Side-chain changes at the interface between a nanobody and a GIY-YIG protein

The target is a small GIY-YIG domain-containing protein. Its binding site spans strands and adjoining loops, flanked by helices that carry both hydrophobic and charged side chains. Every structure and outcome described here is computed, and nothing has been measured.

Target sequence: MGERAASHPNGCRVGLLMYYAYLLLCADGSLYAGYTDELLKRLSNHNAGHGAKYTKGRLPVSLVYWEAFETKSQAMRRECAIKKLKRAEKLALIREKEADN

Starting nanobody sequence: QVQLQESGGGLVQPGGSLRLSCAASGFLLSLDNMSWVRQAPGEGREWVSSIFGDRGITYYADSVKGRFTIARDNVKNTLYLLMDSLKSDDTAVYYCARAGFIEDINAWSWGQGTQVTVSS

Predicted starting complex, target first:
Amino acid sequence: MGERAASHPNGCRVGLLMYYAYLLLCADGSLYAGYTDELLKRLSNHNAGHGAKYTKGRLPVSLVYWEAFETKSQAMRRECAIKKLKRAEKLALIREKEADN
Amino acid sequence: QVQLQESGGGLVQPGGSLRLSCAASGFLLSLDNMSWVRQAPGEGREWVSSIFGDRGITYYADSVKGRFTIARDNVKNTLYLLMDSLKSDDTAVYYCARAGFIEDINAWSWGQGTQVTVSS
Repeated sequence: MGERAASHPNGCRVGLLMYYAYLLLCADGSLYAGYTDELLKRLSNHNAGHGAKYTKGRLPVSLVYWEAFETKSQAMRRECAIKKLKRAEKLALIREKEADN
Repeated sequence: QVQLQESGGGLVQPGGSLRLSCAASGFLLSLDNMSWVRQAPGEGREWVSSIFGDRGITYYADSVKGRFTIARDNVKNTLYLLMDSLKSDDTAVYYCARAGFIEDINAWSWGQGTQVTVSS
């Protein structure tokens, strides 16, 4: 799959619209998968209790994984694939992302 | 061992300023997602602000945008919350929180909190 990441939120003024598939770590230790075209706004909405029913009862949440895509369909397919992963597989994605730091 | 210790709270008048500090040990806070969360008497926890990523991307609750600034000092391994234009509604215990994975168990770590009281 093609992956692109916006390097800075301010880049949205001049760049292509990007779409994201992501994982949140909820306060109870559970993992929530989603997609969005406005990552920081979506995170703020989750933490304000306006994001999703699942996360509203498990606040605060923290971003622990994300991938960028050029199209909405790519991000939605990736989100769907991530949702089907077992917890151990989701954790492996998170650890691979941390190791690339 | 992950430890978080907040300090810098106190009594302040409306319109005043405070800087909260959160000293971290047992991990490098530059590598994790760090948050400030507050709890007013009789209320649930309210997320205030977070900083994440190697470039230090920040985001804020609408109620504090433009008044509060989250920052980190990687040399001192310390997280800050710079609070300006304080209002009575900001009265709360403020907690520093870390979200990241050390194990596959709940990876949230919390400090003991520091009291901020805004009153005339």

Residues are numbered sequentially along each chain, without an antibody numbering scheme. In the starting design, which serves as the first lead, CDR2 lies against target Leu40, Leu43 and Ser44. CDR1 hydrogen-bonds to target Ser62 and Leu63, while CDR3 covers the strands around target Leu25 and reaches the helix bearing Leu91 and Ile94. All changes are to the binder.

Trial 1 makes Glu103Asp + Trp108Phe in CDR3, and the modelled interface deteriorates sharply. In the current lead, Glu103 only grazes target Arg95, whereas Trp108 rests on target Leu25, Cys26, Ala27, Pro60, Val61 and Ser62 and hydrogen-bonds to the Cys26 backbone. Phenylalanine cannot make that bond, but the variant has no reliable pose, so the cause is uncertain.

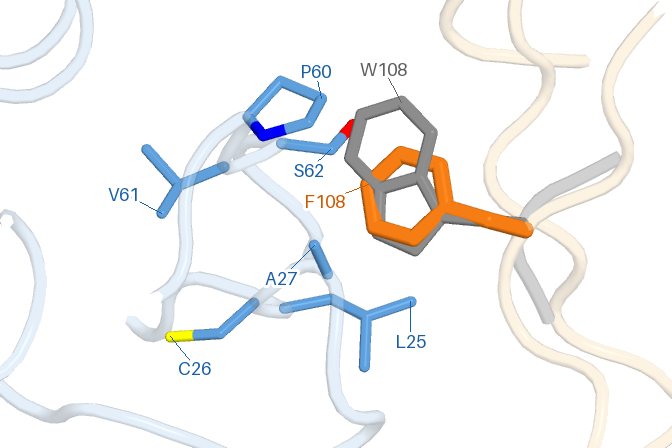
Trp108Phe is shown beside target Leu25, Cys26 and Pro60, with the old side chain gray, the new one orange and target residues blue. Only one of the repeated predictions is pictured each time, with dashes for its possible hydrogen bonds; the text counts only contacts that most of the models share.

With Asp104Glu + Trp108Leu, trial 2 also gives a large deterioration. Binder Asp104 bonds to target Arg87 through its backbone, which glutamate could in principle still do. The loss of the broad indole ring is therefore the likelier cause, although the variant cannot be placed with confidence.

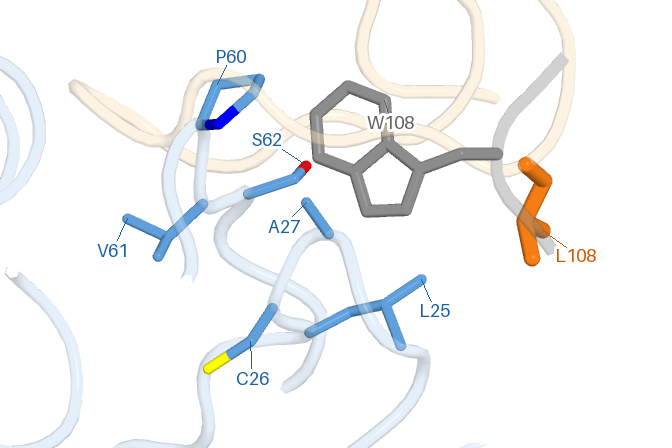
Trp108Leu is laid onto the earlier design's pose, near target Leu25 and Pro60.

Trial 3 introduces Ile57Met + Tyr59Phe in CDR2, and the modelled interface deteriorates. Binder Ile57 originally sits against target Leu40, and binder Tyr59 against target Leu43 and Ser44. One change adds flexibility and the other removes a hydroxyl, but without a dependable pose neither can be singled out.

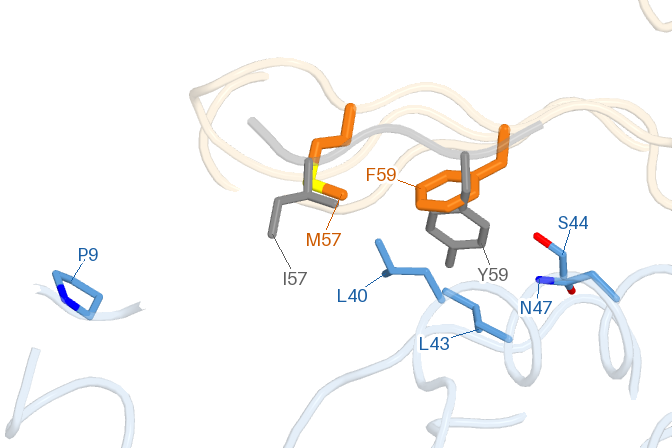
Ile57Met + Tyr59Phe appears with target Leu40, Leu43 and Ser44.

In trial 4, Phe101Arg + Asn106Tyr in CDR3 improves the modelled interface greatly. Binder Phe101 gives up its hydrophobic contacts with target Leu25, Leu31, Val64, Leu91 and Ile94, and the arginine forms a salt bridge with target Glu98. Binder Asn106 has no stable partner, but tyrosine there lies against target Leu25, Leu91, Ile94, Arg95 and Glu98 and hydrogen-bonds to Glu98. Binder Trp108 also gains a bond to the target Leu25 backbone while losing its packing against Cys26. The pair probably helps by keeping an aromatic ring on the hydrophobic patch while engaging its charged rim. This variant becomes the current lead.

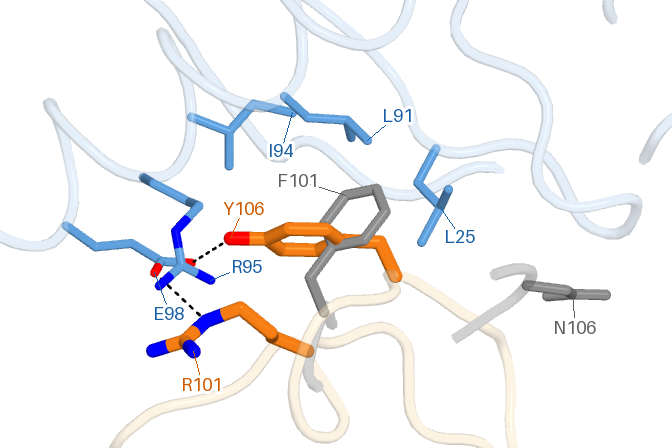
Phe101Arg + Asn106Tyr is shown with target Leu25, Leu91, Ile94 and Glu98, the old binder laid onto the new pose.

Trial 5, Asn33Gln + Trp108Phe, brings a deterioration. In CDR1, the longer amide trades a hydrogen bond to target Ser62 for one to the Val61 backbone. Phenylalanine covers much of the same surface as tryptophan but loses the bonds to the target backbone at Leu25 and Cys26. Either change could contribute.

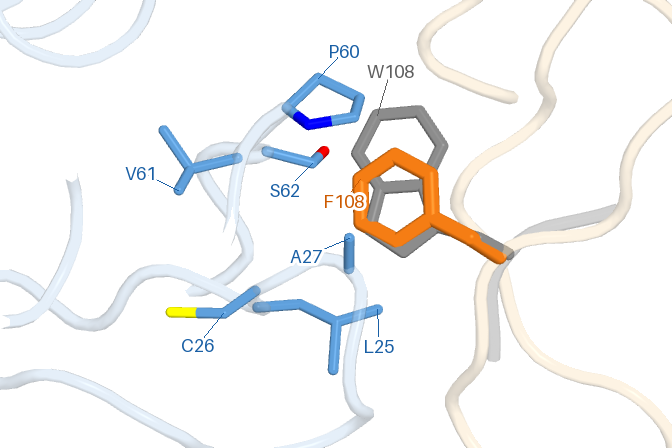
Trp108Phe is drawn among target Leu25, Cys26, Ala27 and Pro60.

Under Tyr59Met + Trp108Val, in trial 6, the modelled interface deteriorates severely. The changes remove one aromatic ring from target Leu43 and Ser44 and another from the surface around target Leu25 and Pro60. No trustworthy pose emerges, plausibly because two separate patches lose coverage at once.

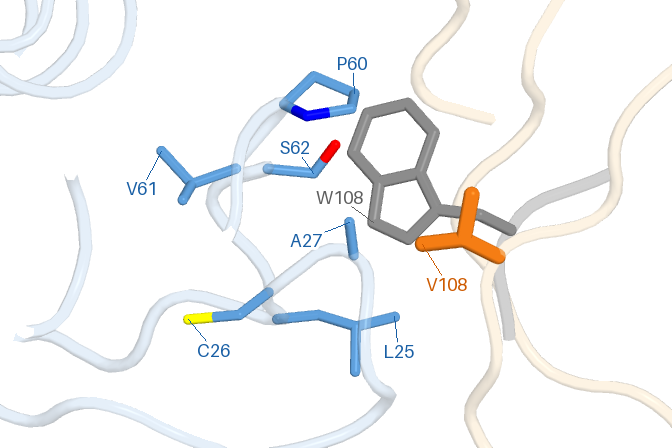
Trp108Val is shown against target Leu25, Pro60 and Val61.

Trial 7 tests Leu28Thr + Ile105Asp, and the modelled interface improves. Binder position 28, in CDR1, has no lasting contact before or after. Ile105 in CDR3 is likewise unengaged, but aspartate there forms a salt bridge with target Arg87. That charge pair is the likelier source of the gain, and both changes pass into the current lead.

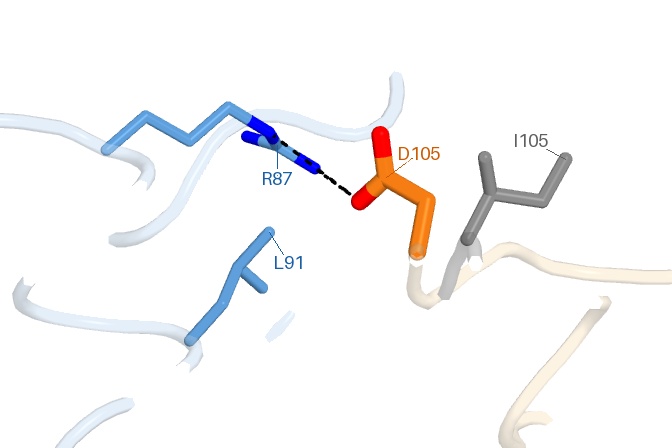
Ile105Asp appears beside target Arg87 and Leu91.

Arg101Leu + Trp108Phe, in trial 8, causes the modelled interface to deteriorate. Binder Arg101 pairs with target Glu98 while lying against the like-charged Arg95, whereas leucine merely brushes Arg95. Phe108 again keeps the packing without the backbone bonds. Binder Asp32 also comes close to target Glu98, which may add repulsion.

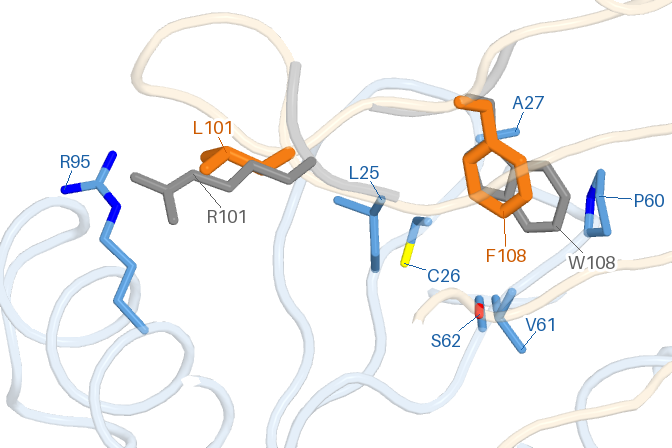
Arg101Leu + Trp108Phe is shown with target Leu25, Pro60 and Arg95.

Trial 9 combines Ile57Arg + Arg101Leu, and the deterioration is large. Leucine again forfeits the salt bridge to target Glu98. Binder Arg57 still touches target Leu40, as isoleucine does, but places a charge beside a hydrophobic side chain. That mismatch may add to the loss, though the contacts do not fully explain its size.

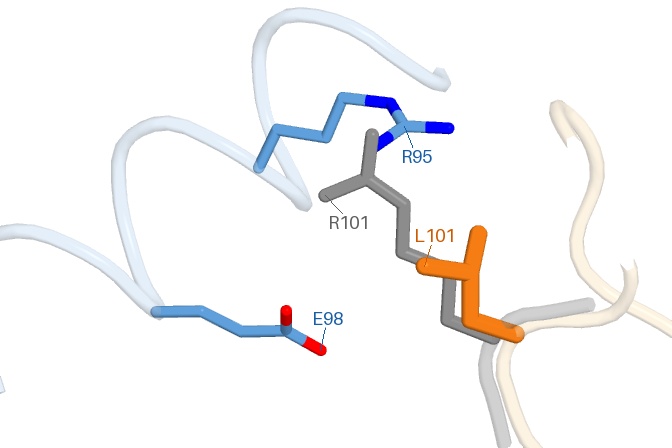
Arg101Leu is drawn next to target Arg95 and Glu98.

In trial 10, with Tyr106Asp + Trp108Met, the modelled interface deteriorates greatly. Aspartate puts a short, charged side chain where tyrosine covers target Leu25, Leu91 and Ile94, and it may repel target Glu98. Methionine lacks the flat ring and hydrogen-bond donor of the tryptophan side chain. These are chemical inferences, since the pose is unresolved.

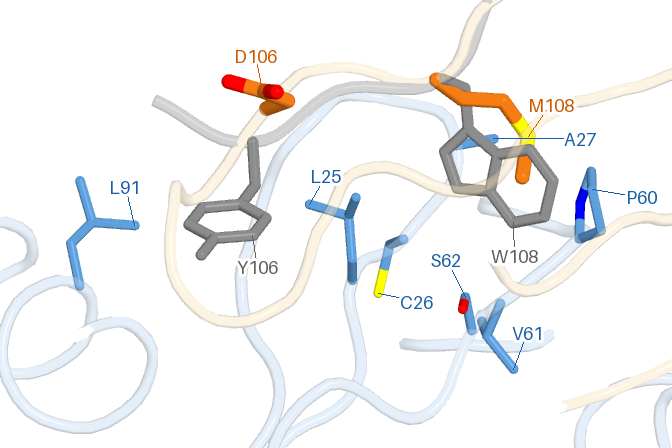
Tyr106Asp + Trp108Met is laid onto the earlier design's pose, with target Leu25, Pro60 and Leu91.

Trial 11 makes Phe52Trp + Tyr59Phe in CDR2, which improves the modelled interface. In the current lead, Phe52 touches only target Leu40. Tryptophan extends to target Leu43 and Leu63 and hydrogen-bonds to the Leu63 backbone. Binder Phe59 keeps the contacts of tyrosine with target Leu43 and Ser44 and adds Leu40. Fuller coverage of this leucine cluster and the added bond probably account for the gain, and both changes are carried forward.

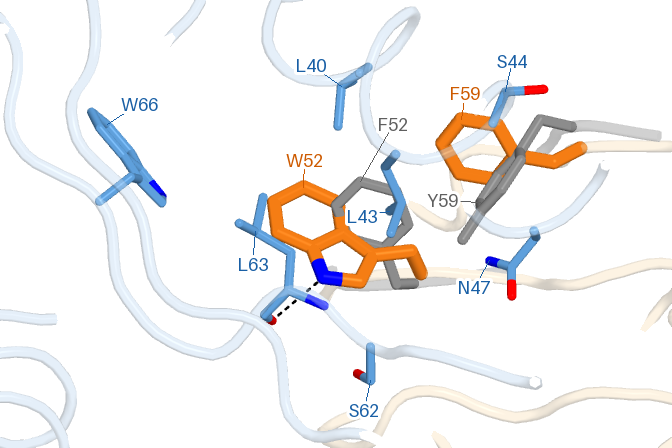
Phe52Trp + Tyr59Phe is shown with target Leu40, Leu43, Ser44 and Leu63.

Asn33Gln + Trp108Ile follows in trial 12, and the modelled interface deteriorates. Glutamine keeps the bond to target Ser62 but exchanges the Leu63 backbone for that of Val61. Isoleucine reaches only target Leu25 and Ala27 and makes neither of tryptophan's backbone bonds. A new contact between binder Ser35 and target Pro60 apparently does not compensate.

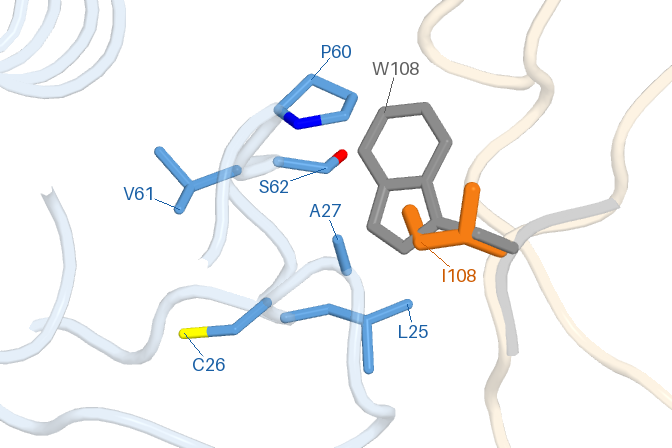
Trp108Ile appears among target Leu25, Ala27 and Pro60.

Trial 13, Tyr106Asn + Trp108Gln, produces a steep deterioration. Smaller polar amides replace the rings that flank target Leu25, and the binder can no longer be positioned reliably. The ability to hydrogen-bond seems insufficient without a broad nonpolar surface.

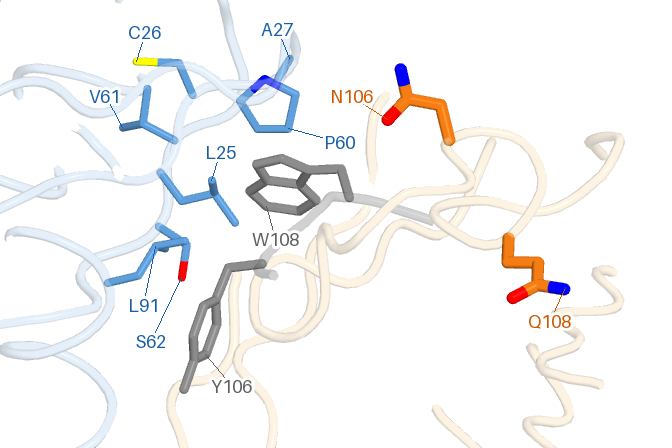
Tyr106Asn + Trp108Gln is laid onto the earlier design's pose, near target Leu25, Pro60 and Leu91.

With Ala107Gly + Trp108Ile, in trial 14, the modelled interface deteriorates sharply. Binder position 107 only skims target Leu25 in either form, while isoleucine again retains just target Leu25 and Ala27. In CDR2, Trp52 loses its bond to target Leu63 and Phe59 its contact with target Ser44. Glycine may loosen the loop and compound the loss of the ring.

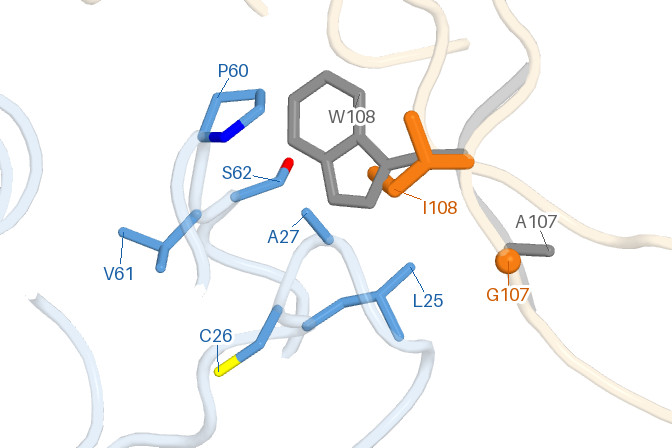
Ala107Gly + Trp108Ile is drawn with target Leu25, Ala27 and Pro60.

Trial 15 introduces Leu31Phe + Trp108Phe and leaves the modelled interface essentially unchanged. Binder position 31, in CDR1, has no persistent contact with either side chain. Phe108 loses the backbone bonds but still spans the surface from target Leu25 to Pro60, suggesting that an aromatic ring can sometimes suffice. The contacts do not explain why this variant fares better than the earlier ones carrying Phe108. The current lead is retained.

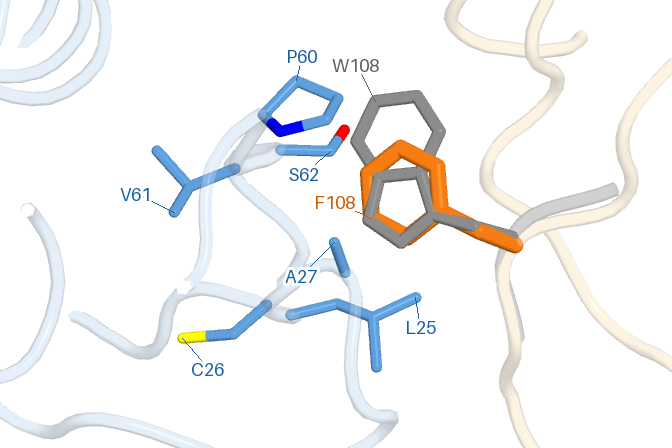
Trp108Phe is shown beside target Leu25, Cys26, Pro60 and Val61.

In trial 16, Asp105Glu + Trp108Met makes the modelled interface deteriorate severely. Glutamate preserves the salt bridge with target Arg87. Methionine, however, touches only target Ala27 and Pro60 and lacks the backbone bonds, and binder Trp52 loses its bond to target Leu63. The change at position 108 is thus the more probable cause.

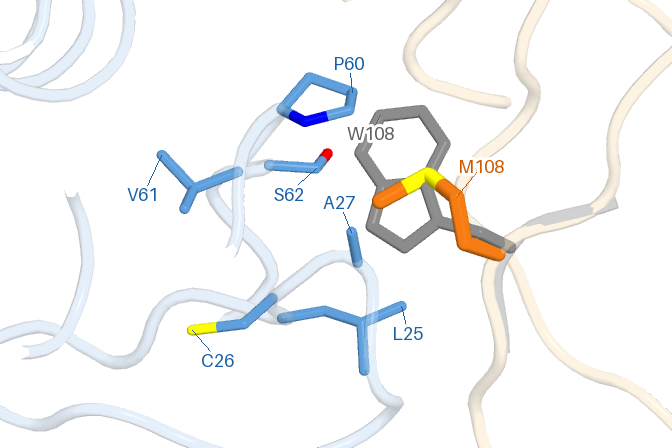
Trp108Met appears with target Leu25, Ala27 and Pro60.

The best design of the series is that of trial 11, carrying Leu28Thr + Phe52Trp + Tyr59Phe + Phe101Arg + Ile105Asp + Asn106Tyr. Its interface is predicted with confidence and ranks far above that of the start.

Final sequence: QVQLQESGGGLVQPGGSLRLSCAASGFTLSLDNMSWVRQAPGEGREWVSSIWGDRGITFYADSVKGRFTIARDNVKNTLYLLMDSLKSDDTAVYYCARAGRIEDDYAWSWGQGTQVTVSS

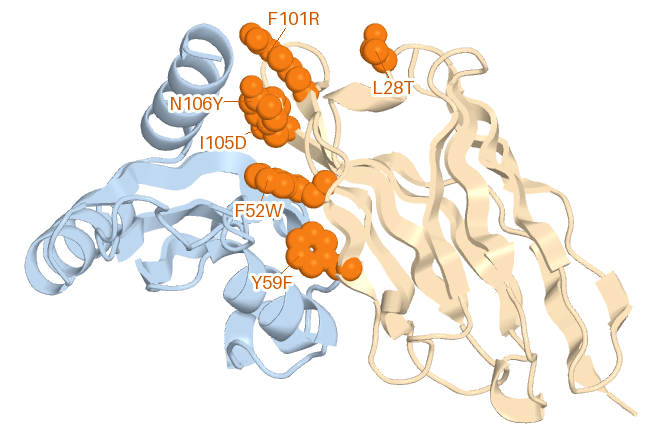
The whole final complex is shown with the target pale blue, the binder pale orange and side chains that differ from the start as orange spheres.

The predictions favor a binder that lays aromatic rings on the target's hydrophobic patches and bonds to the polar groups beside them. Binder Trp108 covers the surface around target Leu25 and Pro60 and bonds to the backbone there, while binder Tyr106 covers target Leu91 and Ile94 and bonds to Glu98. In CDR2, Trp52 and Phe59, favored as a pair, join Ile57 on the leucine cluster around target Leu40. Framework Val37, Trp47 and Trp110 add packing.

Among the binder's polar positions, the predictions favor a short amide at 33 for target Ser62 and Leu63, and an acid at 105 for target Arg87. Arginine at 101 is favored alongside Tyr106, although its salt bridge to target Glu98 is absent from the final model. Because changes come in pairs, these individual assignments remain inferences. The predictions argue against leucine at 101, small polar residues at 106 and possibly a charge at 57. Most consistently, they disfavor a non-aromatic side chain at 108, where even phenylalanine at best matches the design with tryptophan.